# Mutating a nanobody against an AMP-binding enzyme C-terminal domain-containing protein

The target, an AMP-binding enzyme C-terminal domain-containing protein: MEGESKLLLFVVLKQGVFLDSTLVERIKQKVSSELSPRFVPDEVYQVEEIPKTLNGKKLEVPVKRILMGTPLEKAVNIGAVSNPSSLNFFIELAKKRVKSS

The starting nanobody, numbered sequentially rather than by an antibody scheme: QVKLEESGGGLVQAGGSLRLSCAASGRTFDLNSMGWFRQTPGKERELVAAILWFSDSTHYADSVKGRFTISRDNAKSTVYLQMNSLKPEDTAVYYCAAREPRLNKDYWGPGTQVTVSS

Co-folded model of the target and the binder:
Amino acid sequence: MEGESKLLLFVVLKQGVFLDSTLVERIKQKVSSELSPRFVPDEVYQVEEIPKTLNGKKLEVPVKRILMGTPLEKAVNIGAVSNPSSLNFFIELAKKRVKSS
Amino acid sequence: QVKLEESGGGLVQAGGSLRLSCAASGRTFDLNSMGWFRQTPGKERELVAAILWFSDSTHYADSVKGRFTISRDNAKSTVYLQMNSLKPEDTAVYYCAAREPRLNKDYWGPGTQVTVSS
């Protein structure tokens, strides 16, 4: 039996733009019509910046590991991150999503 | 279900300052962002300032940059708007807003009137 998963989308918006439910619905509709309904994100979060390597590649797998509760030191090599402060959002989000129960 | 309550509005002379507060209560655990909007009669609400919940990232409308500062106190689940160098054009009802991504839900306060006299 496959476990349940959620598709999360993280967006960086222009200064002066607030991510609200109306904008989220427009994003979902565009993804559904231009790609496929199966790629429609379950949750959309506004972030300041996307974590990247020193050569500019997005850190998708390390971010996923952080969100799943992997300790930061094991999830990513901080020295290889060009914008390490961008990780703070995901660390804090992980605390709220990974319940210590 | 999050409840927002604004305070700090009132009447002030042009050039003066006010500090608005927005206290969030209830299930604030999953909020992503909070911010301030304002509305004058007959016009759409416009974004004034926003702050992302877990970072020091702030966003401002061009008309208020350099004059207004948004900040937060996570321990109190409260967001502040420091408004300096106020102009008559800043007169509006100021609304606090918050966003919860899991439910794709926006929360609004009842609003507080700010009136700037010339």

Every structure and effect here comes from comparing computationally predicted interfaces, not from measurement.

## Round 1: Phe29→Ser + Phe54→Asn + Arg99→Tyr

The binder's Phe29 hydrogen-bonds through its backbone to target Lys96, Phe54 lies against target Phe89, Glu92 and Lys96, and Arg99 meets target Leu19 and Asp20 while bonding to Val44's backbone. What happens when all three change?

The combination is predicted to stabilize the complex greatly and becomes the current lead. Ser29 keeps the backbone bond, and Asn54 touches Phe89 and hydrogen-bonds to Lys96. Tyr99 spreads across Leu19, Asp20, Ser21 and Val24, a partly nonpolar patch that plausibly suits a ring, though no mutation is tested alone.

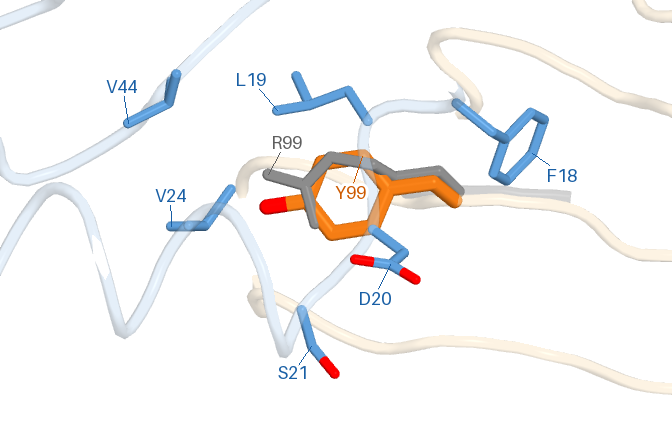
Arg99→Tyr near target Leu19, Asp20, Ser21 and Val24, with the old side chain gray, the new one orange and target residues blue. Here and below, any dashes link polar atoms that lie close in one sampled model; the text counts only contacts that most of the models share.

## Round 2: Ser33→Ala + Pro101→Phe

Binder Ser33 grazes target Phe18 and Leu19, while Pro101 rests on target Tyr45. How do alanine and phenylalanine compare?

They are predicted to be very harmful and are dropped. Ala33 meets Phe18, and Phe101 covers Tyr45 and target Glu43, which binder Arg102 loses. Proline's rigidity may matter more to the CDR3 loop than added surface.

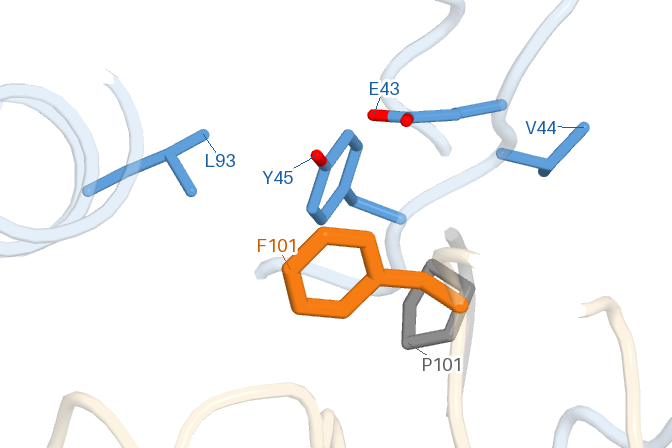
Pro101→Phe beside target Glu43, Val44 and Tyr45.

## Round 3: Leu52→Ile + Asn54→Thr

In CDR2, Leu52 spans target Gln46, Val47 and Glu48, and Asn54 engages target Phe89 and Lys96. Does branching nearer the backbone matter?

Both together are predicted to be harmless but no better, so the current lead stays. Ile52 loses Glu48 and Thr54 keeps only Phe89, suggesting that the Lys96 bond is dispensable.

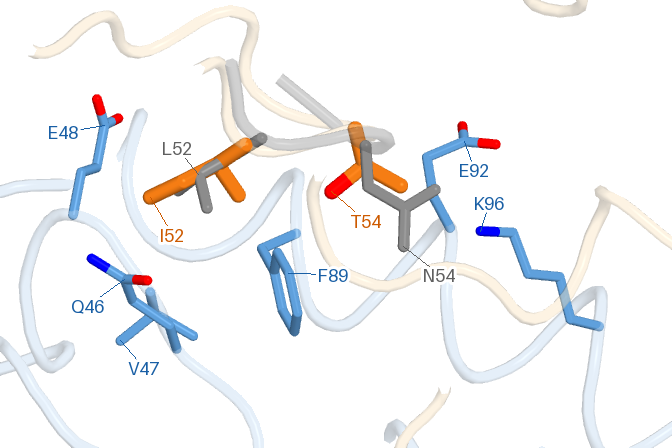
Leu52→Ile + Asn54→Thr among target Gln46, Val47, Glu48, Phe89 and Lys96.

## Round 4: Gly35→Asp + Asp106→Ser

Binder Gly35 skims target Phe18. Asp106 hydrogen-bonds to the side chain and backbone of target Ser21, close to the similarly charged Asp20. What does relocating the binder's negative charge do?

The move is predicted to destabilize the complex and is discarded. Ser106 keeps the bonds but no longer nestles against Ser21. Asp35 puts a charge near Phe18's nonpolar ring, probably a poor match.

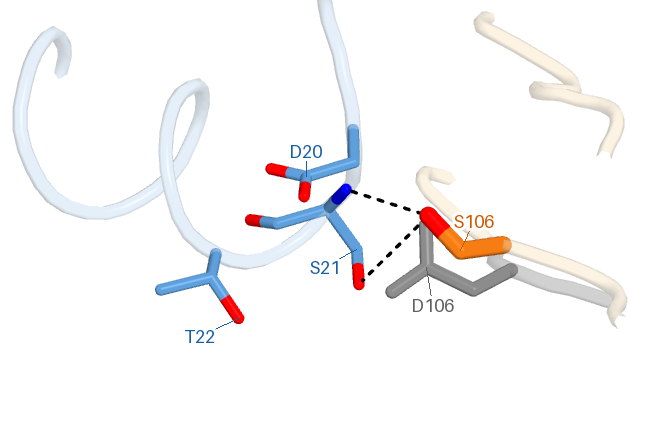
Asp106→Ser by target Asp20, Ser21 and Thr22.

## Round 5: Asp30→Ser + Arg102→Asp

The binder's Asp30 brushes target Ser100, and its Arg102 lies on target Glu43 near the positive Arg97. How much do these charges count?

The swaps are predicted to be tolerated, without gain, and are not kept. Ser30 has no lasting contact and Asp102 hardly reaches Glu43. Losing attraction to Glu43 may offset relief from Arg97, or both may be minor.

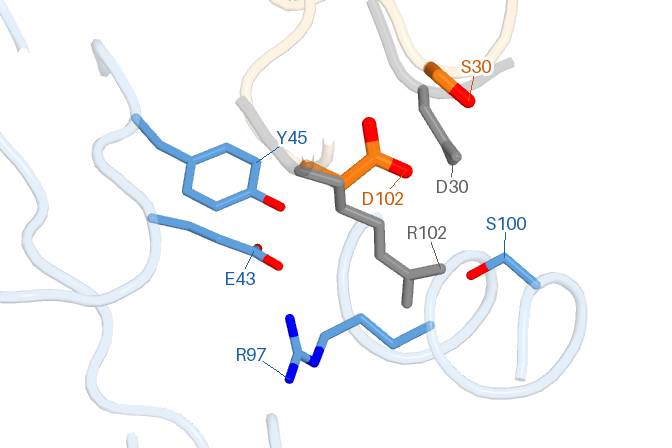
Arg102→Asp + Asp30→Ser near target Glu43, Arg97 and Ser100.

## Round 6: Tyr99→Arg + Pro101→Leu + Arg102→Tyr

In CDR3, Tyr99 covers the target's Leu19 patch, Pro101 its Tyr45 and Arg102 its Glu43. How does the loop respond to three mutations?

The set is predicted to be severely damaging, and the current lead stands. No reliable binding arrangement emerges, so contacts cannot explain the result.

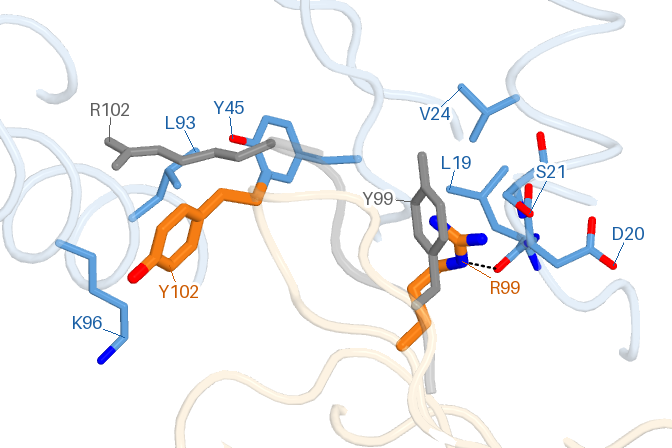
Tyr99→Arg + Arg102→Tyr with target Leu19, Asp20, Val24 and Tyr45.

## Round 7: Ala50→Met + Ser55→Thr

Binder Ala50 touches target Phe18, whereas Ser55 has no consistent partner. What do larger side chains bring?

This pair is predicted to be helpful and becomes the current lead. Met50 stays on Phe18, Thr55 reaches target Asn88 and Phe89, and binder Asn54 gains target Glu92. Extra nonpolar surface beside both rings is a likely reason, though either mutation could dominate.

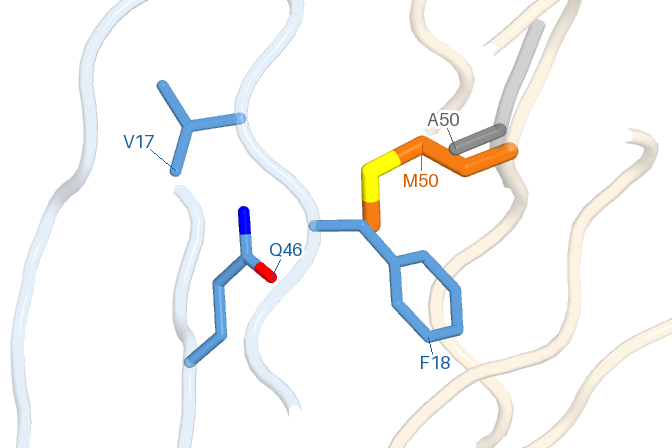
Ala50→Met next to target Val17, Phe18 and Gln46.

## Round 8: Ser33→Thr + Leu52→Pro

Binder Ser33 now sits against target Phe18, and Leu52 lines the target's Gln46 to Glu48. How do threonine and proline fare?

They are predicted to be harmful and are left behind. Thr33 retains Phe18, but Pro52 disengages, and binder Asn54 loses target Phe89 and Lys96. Proline probably distorts CDR2, where isoleucine was accommodated.

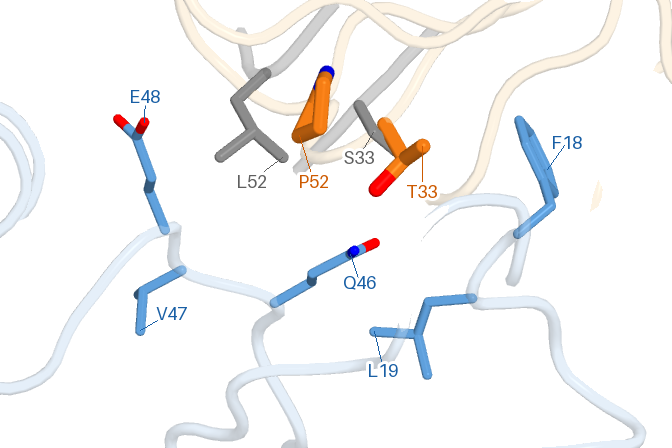
Ser33→Thr + Leu52→Pro near target Phe18, Gln46, Val47 and Glu48.

## Round 9: Ser33→Met + Ala98→Arg

Target Phe18 contacts binder Ser33 and, faintly, Ala98. What follows from lengthening both?

The change is predicted to destabilize the complex, so it is dropped. Met33 adds target Gln46, Arg98 finds no steady partner, and binder Trp53 gains target Phe89 and Leu93. Binder Asn32, however, loses target Tyr45 and its hydrogen bond to Gln46's backbone, perhaps displaced by the added bulk.

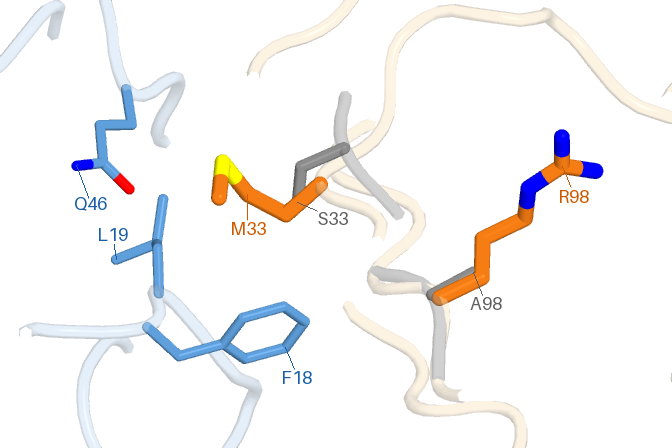
Ser33→Met + Ala98→Arg around target Phe18, Leu19 and Gln46.

## Round 10: Ser29→Thr + Tyr99→Arg

Binder Ser29 now only grazes target Lys96, while Tyr99 covers target Leu19, Asp20, Ser21 and Val24. What if arginine returns alongside a threonine?

The result is predicted to be damaging, and the current lead remains. Thr29 makes a backbone bond to Lys96, but Arg99 lies only against target Phe18 and Asp20. Together with round 1, this suggests that broad aromatic coverage outweighs a charge complementary to Asp20.

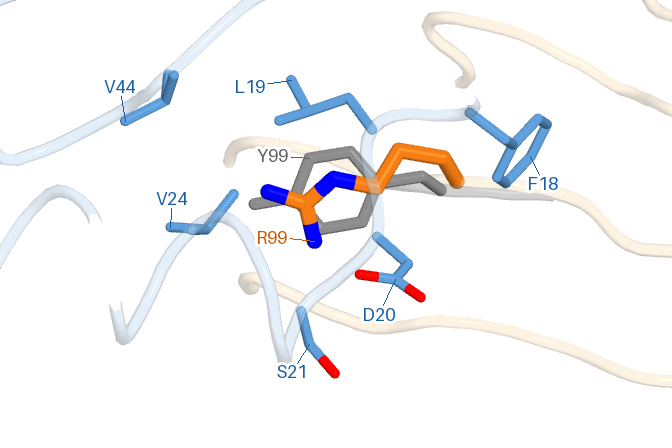
Tyr99→Arg by target Phe18, Leu19, Asp20, Ser21 and Val24.

## Round 11: Ser29→Arg + Asn32→Leu + Asp106→Asn

Binder Ser29 skims target Lys96, Asn32 touches target Tyr45 and bonds to Gln46's backbone, and Asp106 holds target Ser21. What does replacing these polar groups do?

It is predicted to destabilize the complex sharply and is not adopted. Arg29 bonds to Lys96 and Asn106 keeps Ser21. Leu32 adds target Phe89, but its side chain cannot hydrogen-bond to Gln46, a plausible cost. Binder Ser33 and Phe37 also lose target Phe18.

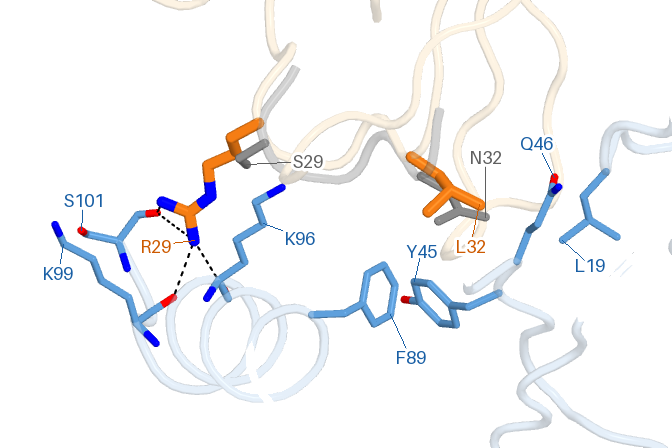
Asn32→Leu + Ser29→Arg near target Tyr45, Gln46, Phe89 and Lys96.

## Round 12: Ser33→His + Trp53→Leu

Binder Ser33 meets target Phe18, and Trp53 scarcely reaches target Lys96. What comes of adding one ring and removing another?

The exchange is predicted to be advantageous and gives the new current lead. His33 lies against Phe18 and target Leu19 and hydrogen-bonds to Leu19's backbone, while binder Ala97 gains Phe18. Leu53 makes no steady contact, so histidine's polar ring is the likelier contributor, though it is not isolated.

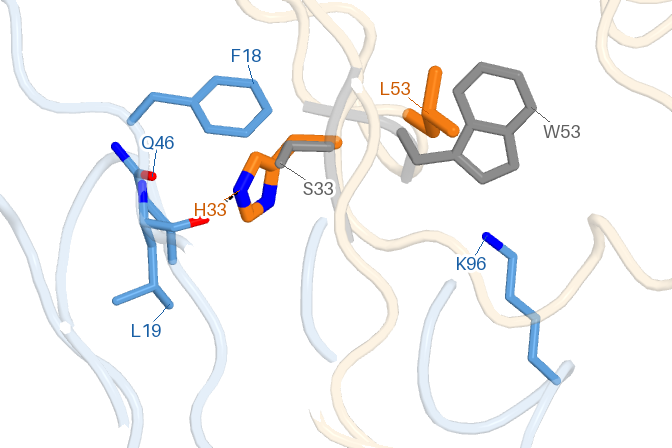
Ser33→His + Trp53→Leu with target Phe18, Leu19 and Lys96.

## Round 13: Asn32→Gly + Tyr99→Phe + Asp106→Ser

Binder Asn32 engages target Tyr45, Gln46 and Phe89, Tyr99 covers the target's Leu19 patch, and Asp106 fits against target Asp20 and Ser21. What does trimming each do?

The trio is predicted to be very harmful and is discarded. Phe99 preserves tyrosine's contacts, but Gly32 loses all steady contact and Ser106 keeps only its hydrogen bonds. Positions 32 and 106 are therefore the likelier causes.

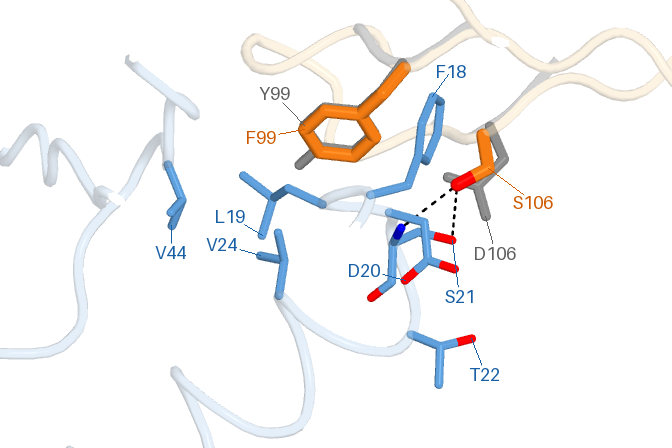
Tyr99→Phe + Asp106→Ser by target Leu19, Asp20, Ser21 and Val24.

## Round 14: His33→Asn + Met50→Ala + Asp56→Gly

Binder His33 contacts target Phe18 and Leu19, Met50 bridges Phe18 and target Gln46, and Asp56 has no regular partner. How do smaller residues perform?

They are predicted to be damaging, leaving the current lead in place. Asn33 keeps the backbone bond but no longer rests on Leu19, Ala50 loses Gln46, and Gly56 stays unengaged. Filling the space around Phe18 seems to matter beyond the bond alone.

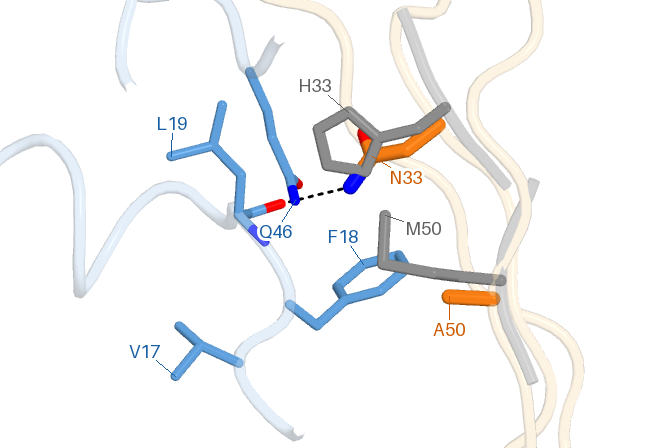
His33→Asn + Met50→Ala around target Phe18, Leu19 and Gln46.

## Round 15: Ser57→Asp + Asn104→Ser

Binder Ser57 hydrogen-bonds to target Glu48. Asn104 bonds to target Glu25 and touches Ser21 and Val24. How sensitive are these sites?

The mutations are predicted to be harmless, with no benefit, and are not carried forward. Both bonds vanish, Asp57 sits beside the like-charged Glu48, and Ser104 only brushes the target. Contacts do not explain the tolerance, though water may compensate.

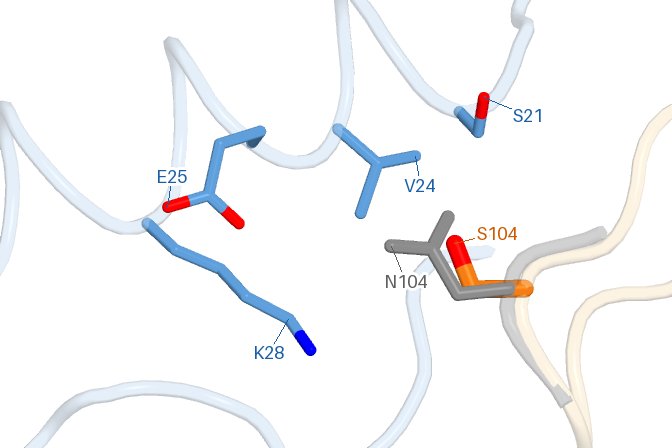
Asn104→Ser near target Ser21, Val24 and Glu25.

## Round 16: Gly35→Phe + Thr55→Ser + Pro101→Ser

Binder Gly35 skims target Phe18, Thr55 meets target Asn88 and Phe89, and Pro101 rests on target Tyr45. What do a ring and two serines offer?

They are predicted to destabilize the complex greatly and are dropped. Phe35 reaches Phe18, apparently crowding out binder His33 and Ala97, and Ser55 disengages. Ser101 keeps Tyr45 and bonds to target Val44's backbone, but may loosen the loop.

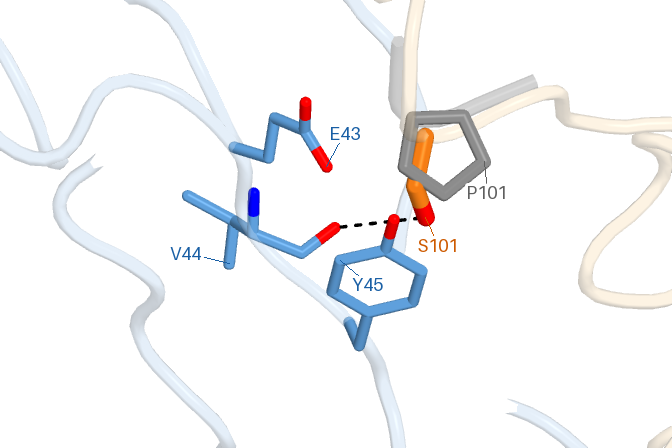
Pro101→Ser beside target Glu43, Val44 and Tyr45.

## Round 17: Arg102→Glu + Asp106→Ile

Binder Arg102 lies on target Glu43 near Arg97, and Asp106 bonds to target Ser21 beside Asp20. What happens without these like-charge pairings?

This version is predicted to be harmful, so the current lead holds. Glu102 creates a new like-charge pairing with Glu43, while Ile106 touches target Phe18 and Asp20 but forfeits the Ser21 bonds. Since aspartate was tolerated at 102, position 106 is the stronger suspect.

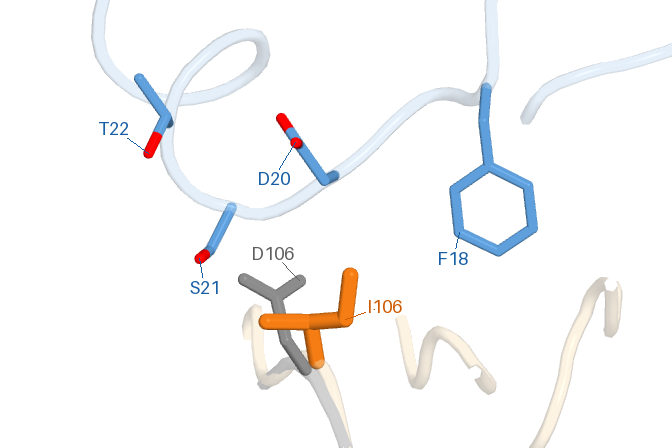
Asp106→Ile by target Phe18, Asp20 and Ser21.

## Round 18: Pro101→Gly + Asp106→Asn

Binder Pro101 sits on target Tyr45, and Asp106 engages target Asp20 and Ser21. How do a flexible residue and a neutral one compare?

The pair is predicted to be severely damaging and is not kept. Asn106 preserves the contacts, but Gly101 hardly meets the target, binder Asn32 loses its bond to target Gln46, and Tyr99 loses target Val24. Lost loop rigidity is the likely explanation.

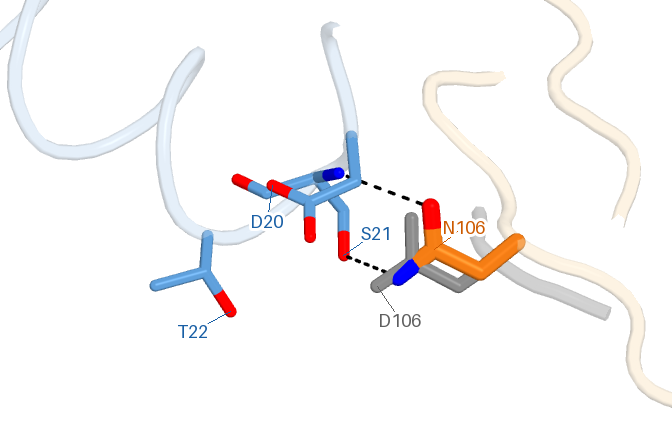
Asp106→Asn near target Asp20, Ser21 and Thr22.

## What this target wants

The best design combines the mutations of rounds 1, 7 and 12, and is predicted to form a far better complex than the start: QVKLEESGGGLVQAGGSLRLSCAASGRTSDLNHMGWFRQTPGKERELVAMILLNTDSTHYADSVKGRFTISRDNAKSTVYLQMNSLKPEDTAVYYCAAYEPRLNKDYWGPGTQVTVSS

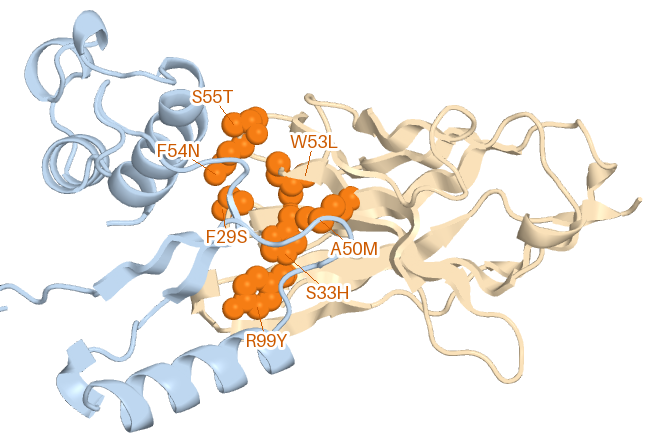
The whole final complex, with the target pale blue, the binder pale orange and side chains that differ from the start as orange spheres.

The predictions favor surrounding target Phe18 with binder His33, Phe37, Leu47, Met50 and Ala97, with the histidine also bonding to Leu19's backbone. They favor an aromatic ring at binder position 99 over target Leu19 to Val24, Asn32 bonding to target Gln46's backbone, a branched nonpolar residue at 52, and Thr55 against target Phe89.

Binder Pro101 and Asp106 look worth preserving. Every round replacing the proline fares much worse, and every round replacing the aspartate fares worse, even when the bonds to target Ser21 survive. Neither is ever changed alone, so this remains an inference.

Binder positions 30, 54, 57, 102 and 104 appear more forgiving. The predictions disfavor charge or bulk at 35, proline at 52, arginine at 99, and added contacts that displace existing ones around target Phe18 and Gln46.